# Substitutions in a minibinder against CcmA

The target is the bacterial bactofilin CcmA.

Target sequence: MMRKDQAIDKGDIKAFLGPGSQFEGKLLFDEIVRLDGRFSGEIVSKDTLIVGQEAEIEAEVTVGTLILSGRFKGNIKAGCKVDLRAPARVEGNIETPVLVVEEGVILNSTLHMDGAKKVPVNKTS

Starting binder sequence: SRKMVFDPKEETSSEFAARLRRFFKEEGTTDPVPVVFLFEDENGEPESAELNVSFDKDGRLVIQPIPGLSETVHLNLVLQ

Structure prediction before any mutation:
Amino acid sequence: MMRKDQAIDKGDIKAFLGPGSQFEGKLLFDEIVRLDGRFSGEIVSKDTLIVGQEAEIEAEVTVGTLILSGRFKGNIKAGCKVDLRAPARVEGNIETPVLVVEEGVILNSTLHMDGAKKVPVNKTS
Amino acid sequence: SRKMVFDPKEETSSEFAARLRRFFKEEGTTDPVPVVFLFEDENGEPESAELNVSFDKDGRLVIQPIPGLSETVHLNLVLQ
């Protein structure tokens, strides 16, 4: 029998890396991880990564969903969504089926998206 | 023409977002609208890509594929 509203560790956030923490390496996880510190390296999950506004991340990220409010540099491959929230600052490459951008985000990235339509430059009106 | 064009050489993304918000108010719709994004490819050549753009219930800009298309597009996106 599954309990209603599982505890944070059971279905919401599997790990939390608070402000001031600093990690280098490869992070693999299921469900949800939140990072509020500094991380460099590689992050791999099929689920959700949450990057808080105090976080500084330089990484190769492969996730289902990325919710990002901090500084990021590197490559992002998201299977479901990239959700950029102020005051995020993002540079590098983003591959995602859906990109959501809050006002106040600074984004300087190459976006790779399936299902876009290339158009001749002179056909805009 | 109803197509919106974003040329980062002509305006900031904030200015574009404001134009787009006014467009949605005038049309009275929340349906995604095709927007042509102008950019330069890796060789510095002008390119463009058309993607659907909308605002969600929290006022955040949503960029997503146009349904039914299967082509992959790489665009340089600068939002400030």

All structures and effects on binding described here are computed, and none has been tested by experiment.

## Arginine 21 to lysine

Q: What does lysine do in place of Arg21, in the binder's helix?

A: Predicted binding is essentially unchanged. Neither side chain holds a steady target contact, and the starting design remains the parent sequence, on which each step builds until a variant improves on it.

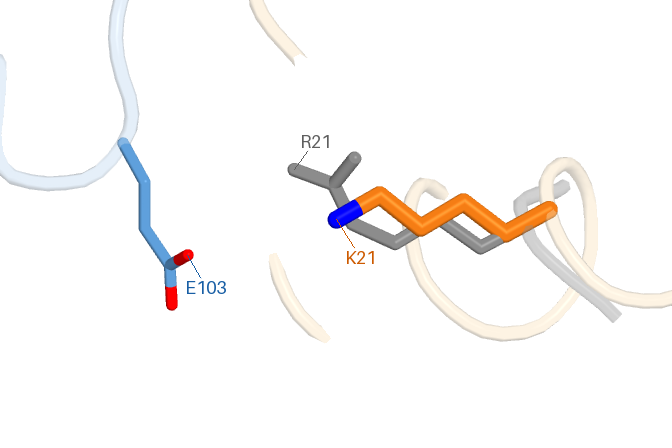
Arginine 21 to lysine near target Glu103, with the old side chain gray, the new one orange and the target blue. These views use one predicted model apiece and draw its polar contacts as dashes; the text follows the consensus of the predictions, so the two can differ.

## Aspartate 56 to glutamate, isoleucine 63 to lysine

Q: How do these substitutions in the binder's third and fourth strands fare?

A: Predicted binding is far weaker, and the binder cannot be placed reliably. Asp56 only grazes target Val100, whereas Ile63 pairs backbones with target Leu99 and rests against it. A charge at this hydrophobic contact is the likelier cause, though neither substitution is tested alone.

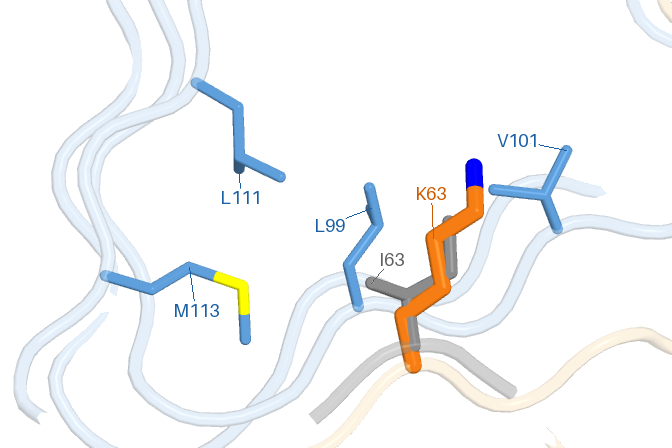
Isoleucine 63 to lysine, with target Leu99, Val101, Leu111 and Met113.

## Valine 73 to leucine

Q: What if leucine replaces Val73 in the binder's fifth strand?

A: The substitution is computed to be unfavorable. Leucine keeps the backbone hydrogen bond to target Met113 and adds Lys117 to its contacts with target Ala116 and Lys118, so lost contact is no explanation. Valine's beta-branched shape may suit the strand better.

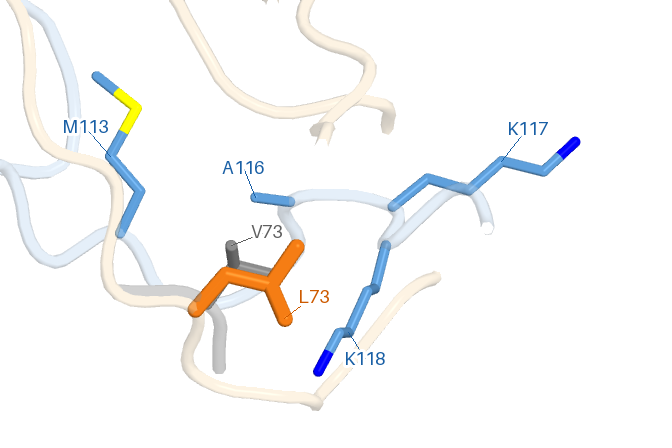
Valine 73 to leucine, with target Met113, Ala116, Lys117 and Lys118.

## Leucine 75 to proline

Q: How does proline fare at position 75 of the same strand?

A: The variant is expected to bind about equally well. Proline lacks an amide hydrogen, yet it keeps both the packing and a backbone hydrogen bond with target Leu111, presumably through its carbonyl.

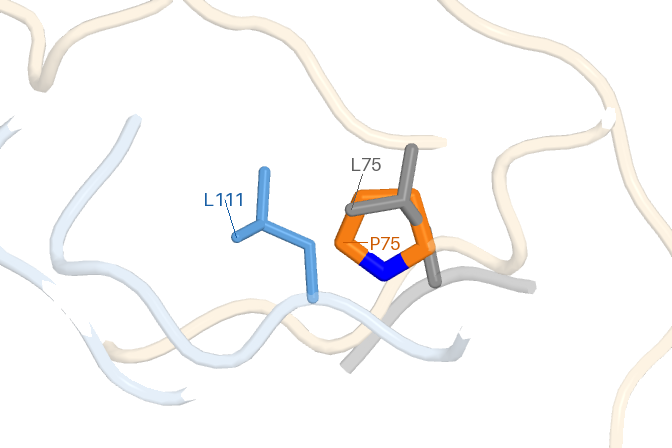
Leucine 75 to proline, beside target Leu111.

## Leucine 79 to alanine

Q: What happens when Leu79, near the binder's end, becomes alanine?

A: The design is predicted to bind more weakly. Leucine lies against target Val101 and Leu107 and bonds to the latter's backbone, while alanine merely brushes target Val105. Binder Glu71 and Val73 also lose backbone bonds, suggesting that leucine helps anchor the whole strand.

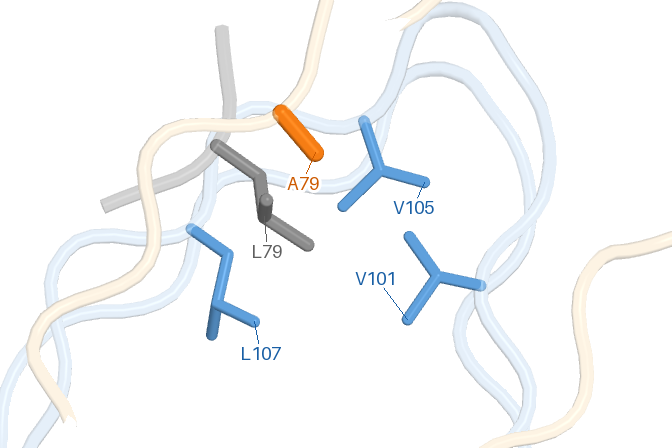
Leucine 79 to alanine, with target Val101, Val105 and Leu107.

## Leucine 77 to phenylalanine, leucine 79 to glutamine

Q: What follows from changing these fifth-strand leucines together?

A: The pair is predicted to destabilize the complex greatly. Phe77 preserves the contacts with target Leu107 and Ser109. Gln79 keeps its backbone bond but loses the packing against target Val101 and Leu107. Its polarity may be responsible, although phenylalanine's bulk could contribute.

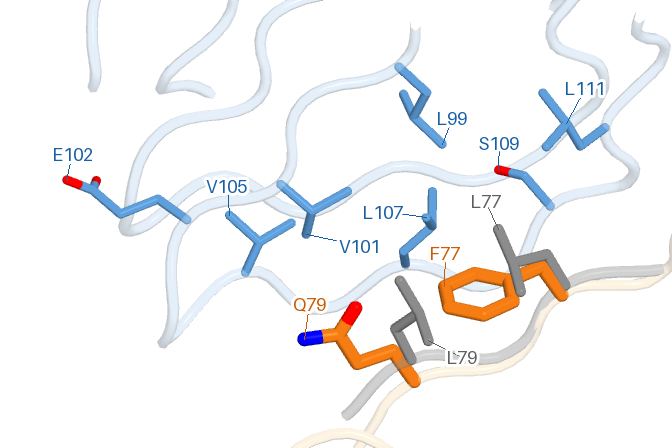
Leucine 77 to phenylalanine and leucine 79 to glutamine, with target residues including Val101, Leu107 and Ser109.

## Leucine 61 to valine

Q: Does valine at position 61, in the fourth strand, alter binding?

A: Predicted binding stays much the same. Both residues form a backbone hydrogen bond with target Val101, an interaction that need not depend on side-chain length.

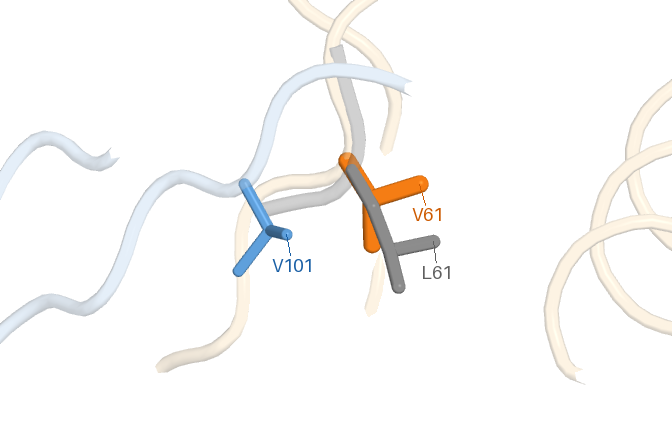
Leucine 61 to valine, beside target Val101.

## Asparagine 76 to threonine

Q: What does threonine do in place of the fifth strand's Asn76?

A: The change is computed to be neutral. A hydrogen bond to target Thr110 gives way to glancing contact with target Asn108, Ser109 and Thr110, so that bond seems to contribute little.

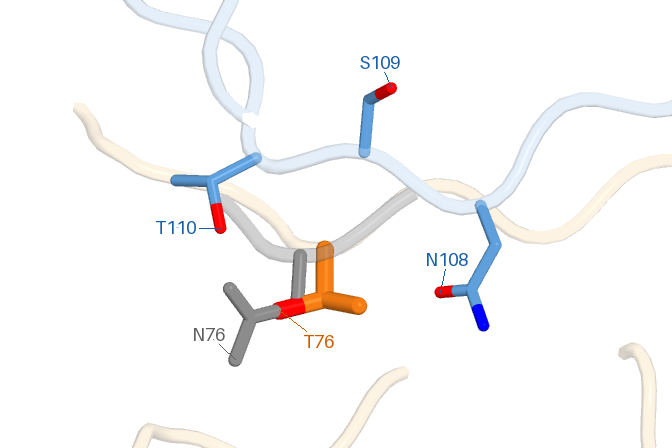
Asparagine 76 to threonine, with target Asn108, Ser109 and Thr110.

## Leucine 79 to lysine

Q: How does the binder fare with lysine at position 79?

A: It is expected to be a far weaker binder. Lysine retains the backbone bond and touches target Ile106 and Leu107 but, like alanine and glutamine, loses target Val101. This nonpolar patch appears to need a sizable hydrophobic partner.

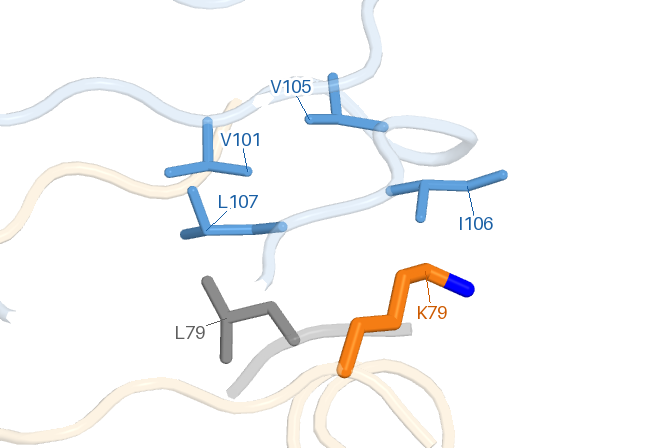
Leucine 79 to lysine, with target Val101, Val105, Ile106 and Leu107.

## Methionine 4 to glutamine

Q: What if Met4, in the binder's first strand, becomes glutamine?

A: Predicted binding is stronger, and Gln4 enters the parent sequence. Neither residue touches the target consistently, so the contacts leave the gain unexplained.

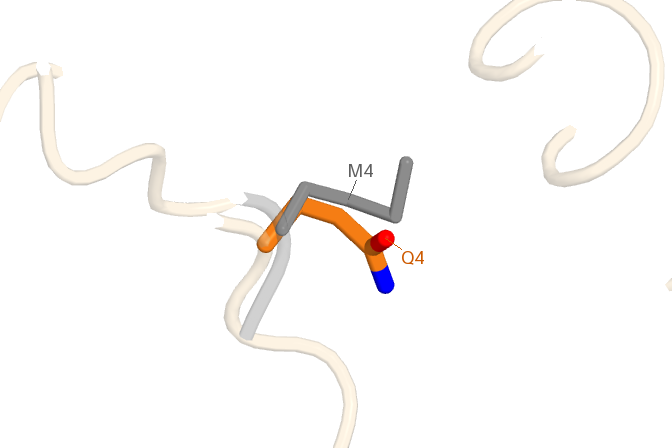
Methionine 4 to glutamine, with the old binder overlaid on the new pose and no target residue nearby.

## Leucine 38 to phenylalanine

Q: What does an aromatic ring do at position 38, in the second strand?

A: The design is predicted to bind about as tightly as before. Neither side chain engages the target steadily, and Leu38 stays.

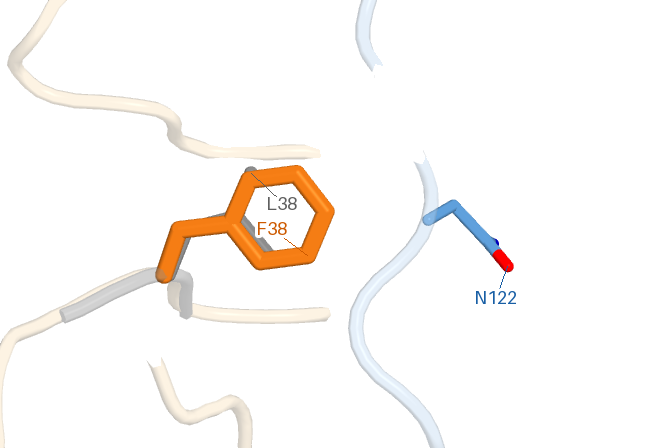
Leucine 38 to phenylalanine near target Asn122, with the old binder overlaid on the new pose.

## Valine 73 to isoleucine, histidine 74 to asparagine

Q: How do these neighboring fifth-strand substitutions fare?

A: Together they leave predicted binding about level. Ile73 keeps the backbone bond to target Met113 and adds packing against target Ala116 and Lys118. Asn74, like histidine, touches and hydrogen-bonds to target His112. The result fits a preference for beta branching at 73, without isolating it.

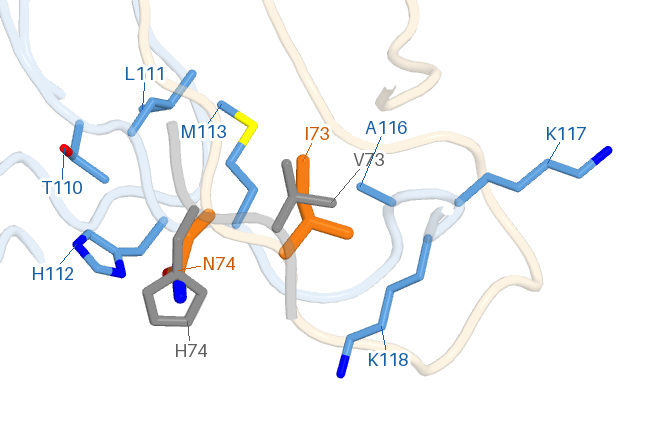
Valine 73 to isoleucine and histidine 74 to asparagine, with target residues including His112, Met113, Ala116 and Lys118.

## Aspartate 56 to arginine, leucine 69 to isoleucine

Q: What comes of reversing a third-strand charge while reshaping a loop residue?

A: The complex's predicted stability hardly moves. Ile69 sits more snugly against target Gly115, Ala116 and Lys117, while Arg56 brings its positive charge near target Lys81, so the effects may cancel. Binder Arg60 also switches its salt bridge from target Asp83 to Glu102.

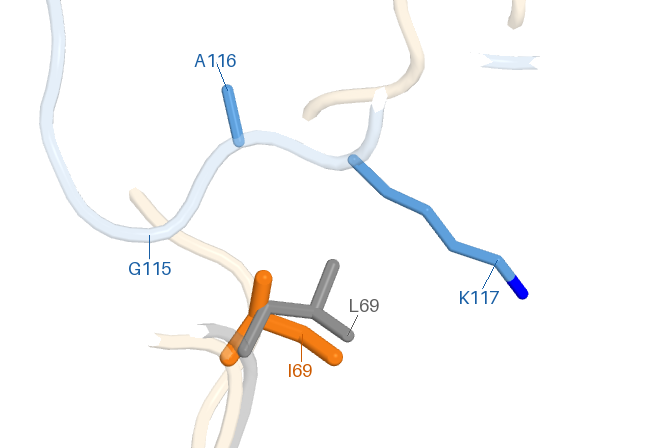
Leucine 69 to isoleucine near target Gly115, Ala116 and Lys117, with the old binder overlaid on the new pose.

## Aspartate 56 to valine, leucine 75 to tryptophan

Q: What happens with valine in the third strand and tryptophan in the fifth?

A: The combination is computed to be highly unfavorable, and no dependable model of the complex emerges. Tryptophan may be too large to fit against target Leu111, where leucine and proline both do. Asp56 only skims target Val100, but a role for its replacement cannot be excluded.

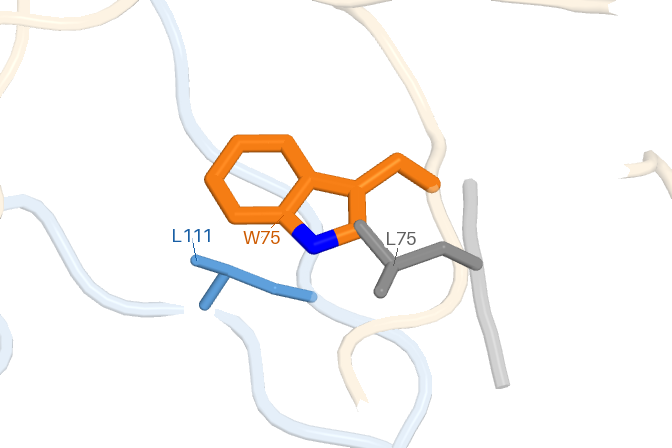
Leucine 75 to tryptophan, beside target Leu111.

## Aspartate 58 to lysine, histidine 74 to lysine

Q: What do lysines do at loop position 58 and strand position 74?

A: They are predicted to stabilize the complex, and both join the parent sequence. Lys74 gives up the hydrogen bond to target His112 but lies against both it and target Thr110. Position 58 has no lasting target contact before or after. Packing by lysine's long chain or the added positive charge may help, but neither substitution can be credited alone.

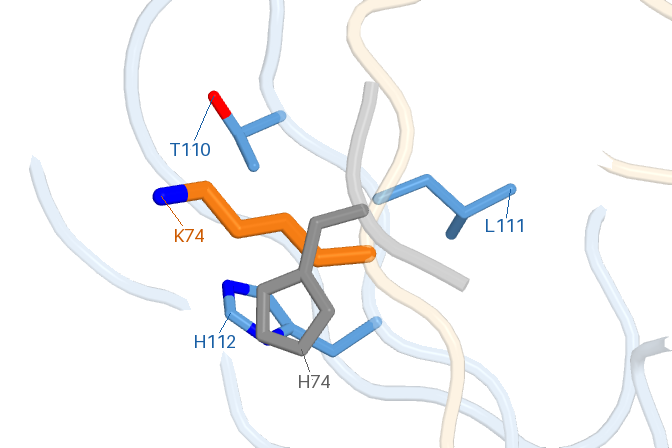
Histidine 74 to lysine, with target Thr110, Leu111 and His112.

## Glutamate 47 to arginine

Q: What if the third strand's Glu47 becomes arginine?

A: The design is predicted to bind more tightly, and Arg47 is carried forward. The salt bridge to target Lys118 disappears, arginine finds no steady partner, and the binder shifts. Its Ser48 and Glu50 release target Val119 and Lys117, while its Arg21 gains a salt bridge to target Glu103 and its Gln64 and Pro65 meet target Val98 and Pro97. The benefit probably comes from this repositioning.

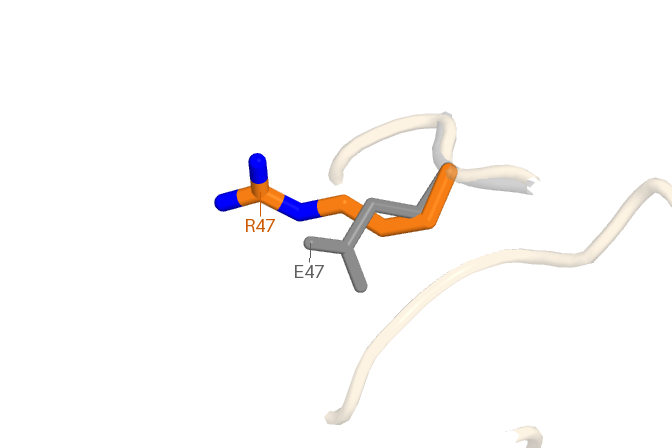
Glutamate 47 to arginine, with the old binder overlaid on the new pose and no target residue nearby.

## Glutamate 71 to glutamine

Q: Does removing the charge of Glu71, in the binder's fifth strand, matter?

A: Predicted binding is about the same. Either residue bonds to target Met113 through the backbone, which likely makes the charge unimportant.

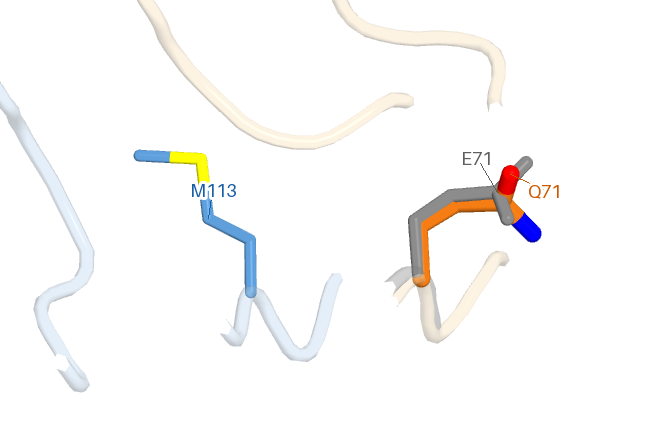
Glutamate 71 to glutamine, beside target Met113.

## Arginine 21 to lysine

Q: How does this helix substitution fare in the current parent sequence?

A: It is again computed to be neutral. Arg21 now has a salt bridge to target Glu103, which lysine scarcely reaches, so the bridge appears dispensable.

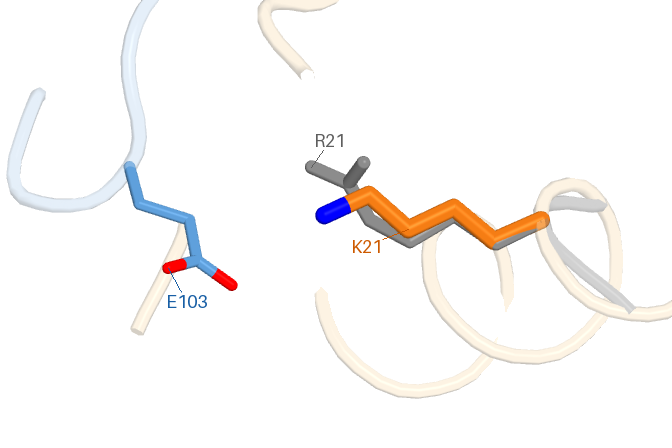
Arginine 21 to lysine, beside target Glu103.

## Leucine 51 to phenylalanine

Q: What does phenylalanine do in place of the third strand's Leu51?

A: The variant is expected to be a comparable binder. Both hydrophobic side chains rest against target Met113, and the ring brings no evident advantage.

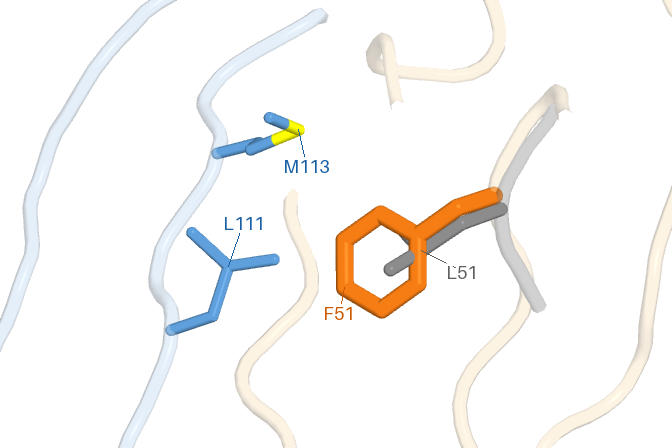
Leucine 51 to phenylalanine, with target Leu111 and Met113.

## The resulting design

The best design combines methionine 4 to glutamine, glutamate 47 to arginine, aspartate 58 to lysine and histidine 74 to lysine. Its predicted binding is far stronger than that of the starting design, and its interface is modeled with confidence.

Final binder sequence: SRKQVFDPKEETSSEFAARLRRFFKEEGTTDPVPVVFLFEDENGEPRSAELNVSFDKKGRLVIQPIPGLSETVKLNLVLQ

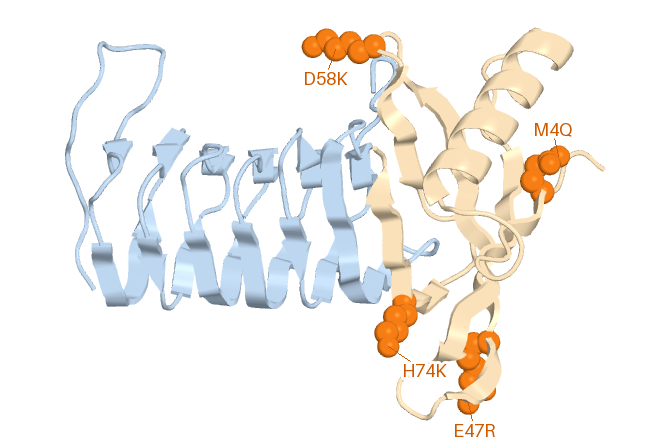
The final complex, with the target pale blue, the binder pale orange and the substituted side chains as orange spheres.

## What the predictions favor for CcmA

The predictions favor strands that pair with the target's backbone and cover its hydrophobic side chains. Binder Leu61 and Ile63 pair with target Val101 and Leu99, while the fifth strand runs along target Gly104 to Met113. That strand ends up about two residues from its starting register, with binder Val73, Leu75 and Leu77 now bonded to target Leu111, Ser109 and Leu107.

The clearest preference is for leucine at binder position 79, against target Val101. The models also support aliphatic residues at 63 and 77, a hydrophobic one at 51, a modestly sized nonpolar one at 75 and probably a beta-branched one at 73, although most of this evidence comes from the earlier pose. Binder Arg60 supplies a salt bridge to target Asp83, but several other polar side-chain contacts can be lost at little predicted cost. Gln4, Arg47 and the pairing of Lys58 with Lys74 are favored, even though only Lys74 is seen in steady contact with the target.

The predictions argue against small or charged residues at 79 and leucine at 73. Less certainly, because they come from paired substitutions, they also warn against glutamine at 79, a charge at 63 and a bulky ring at 75.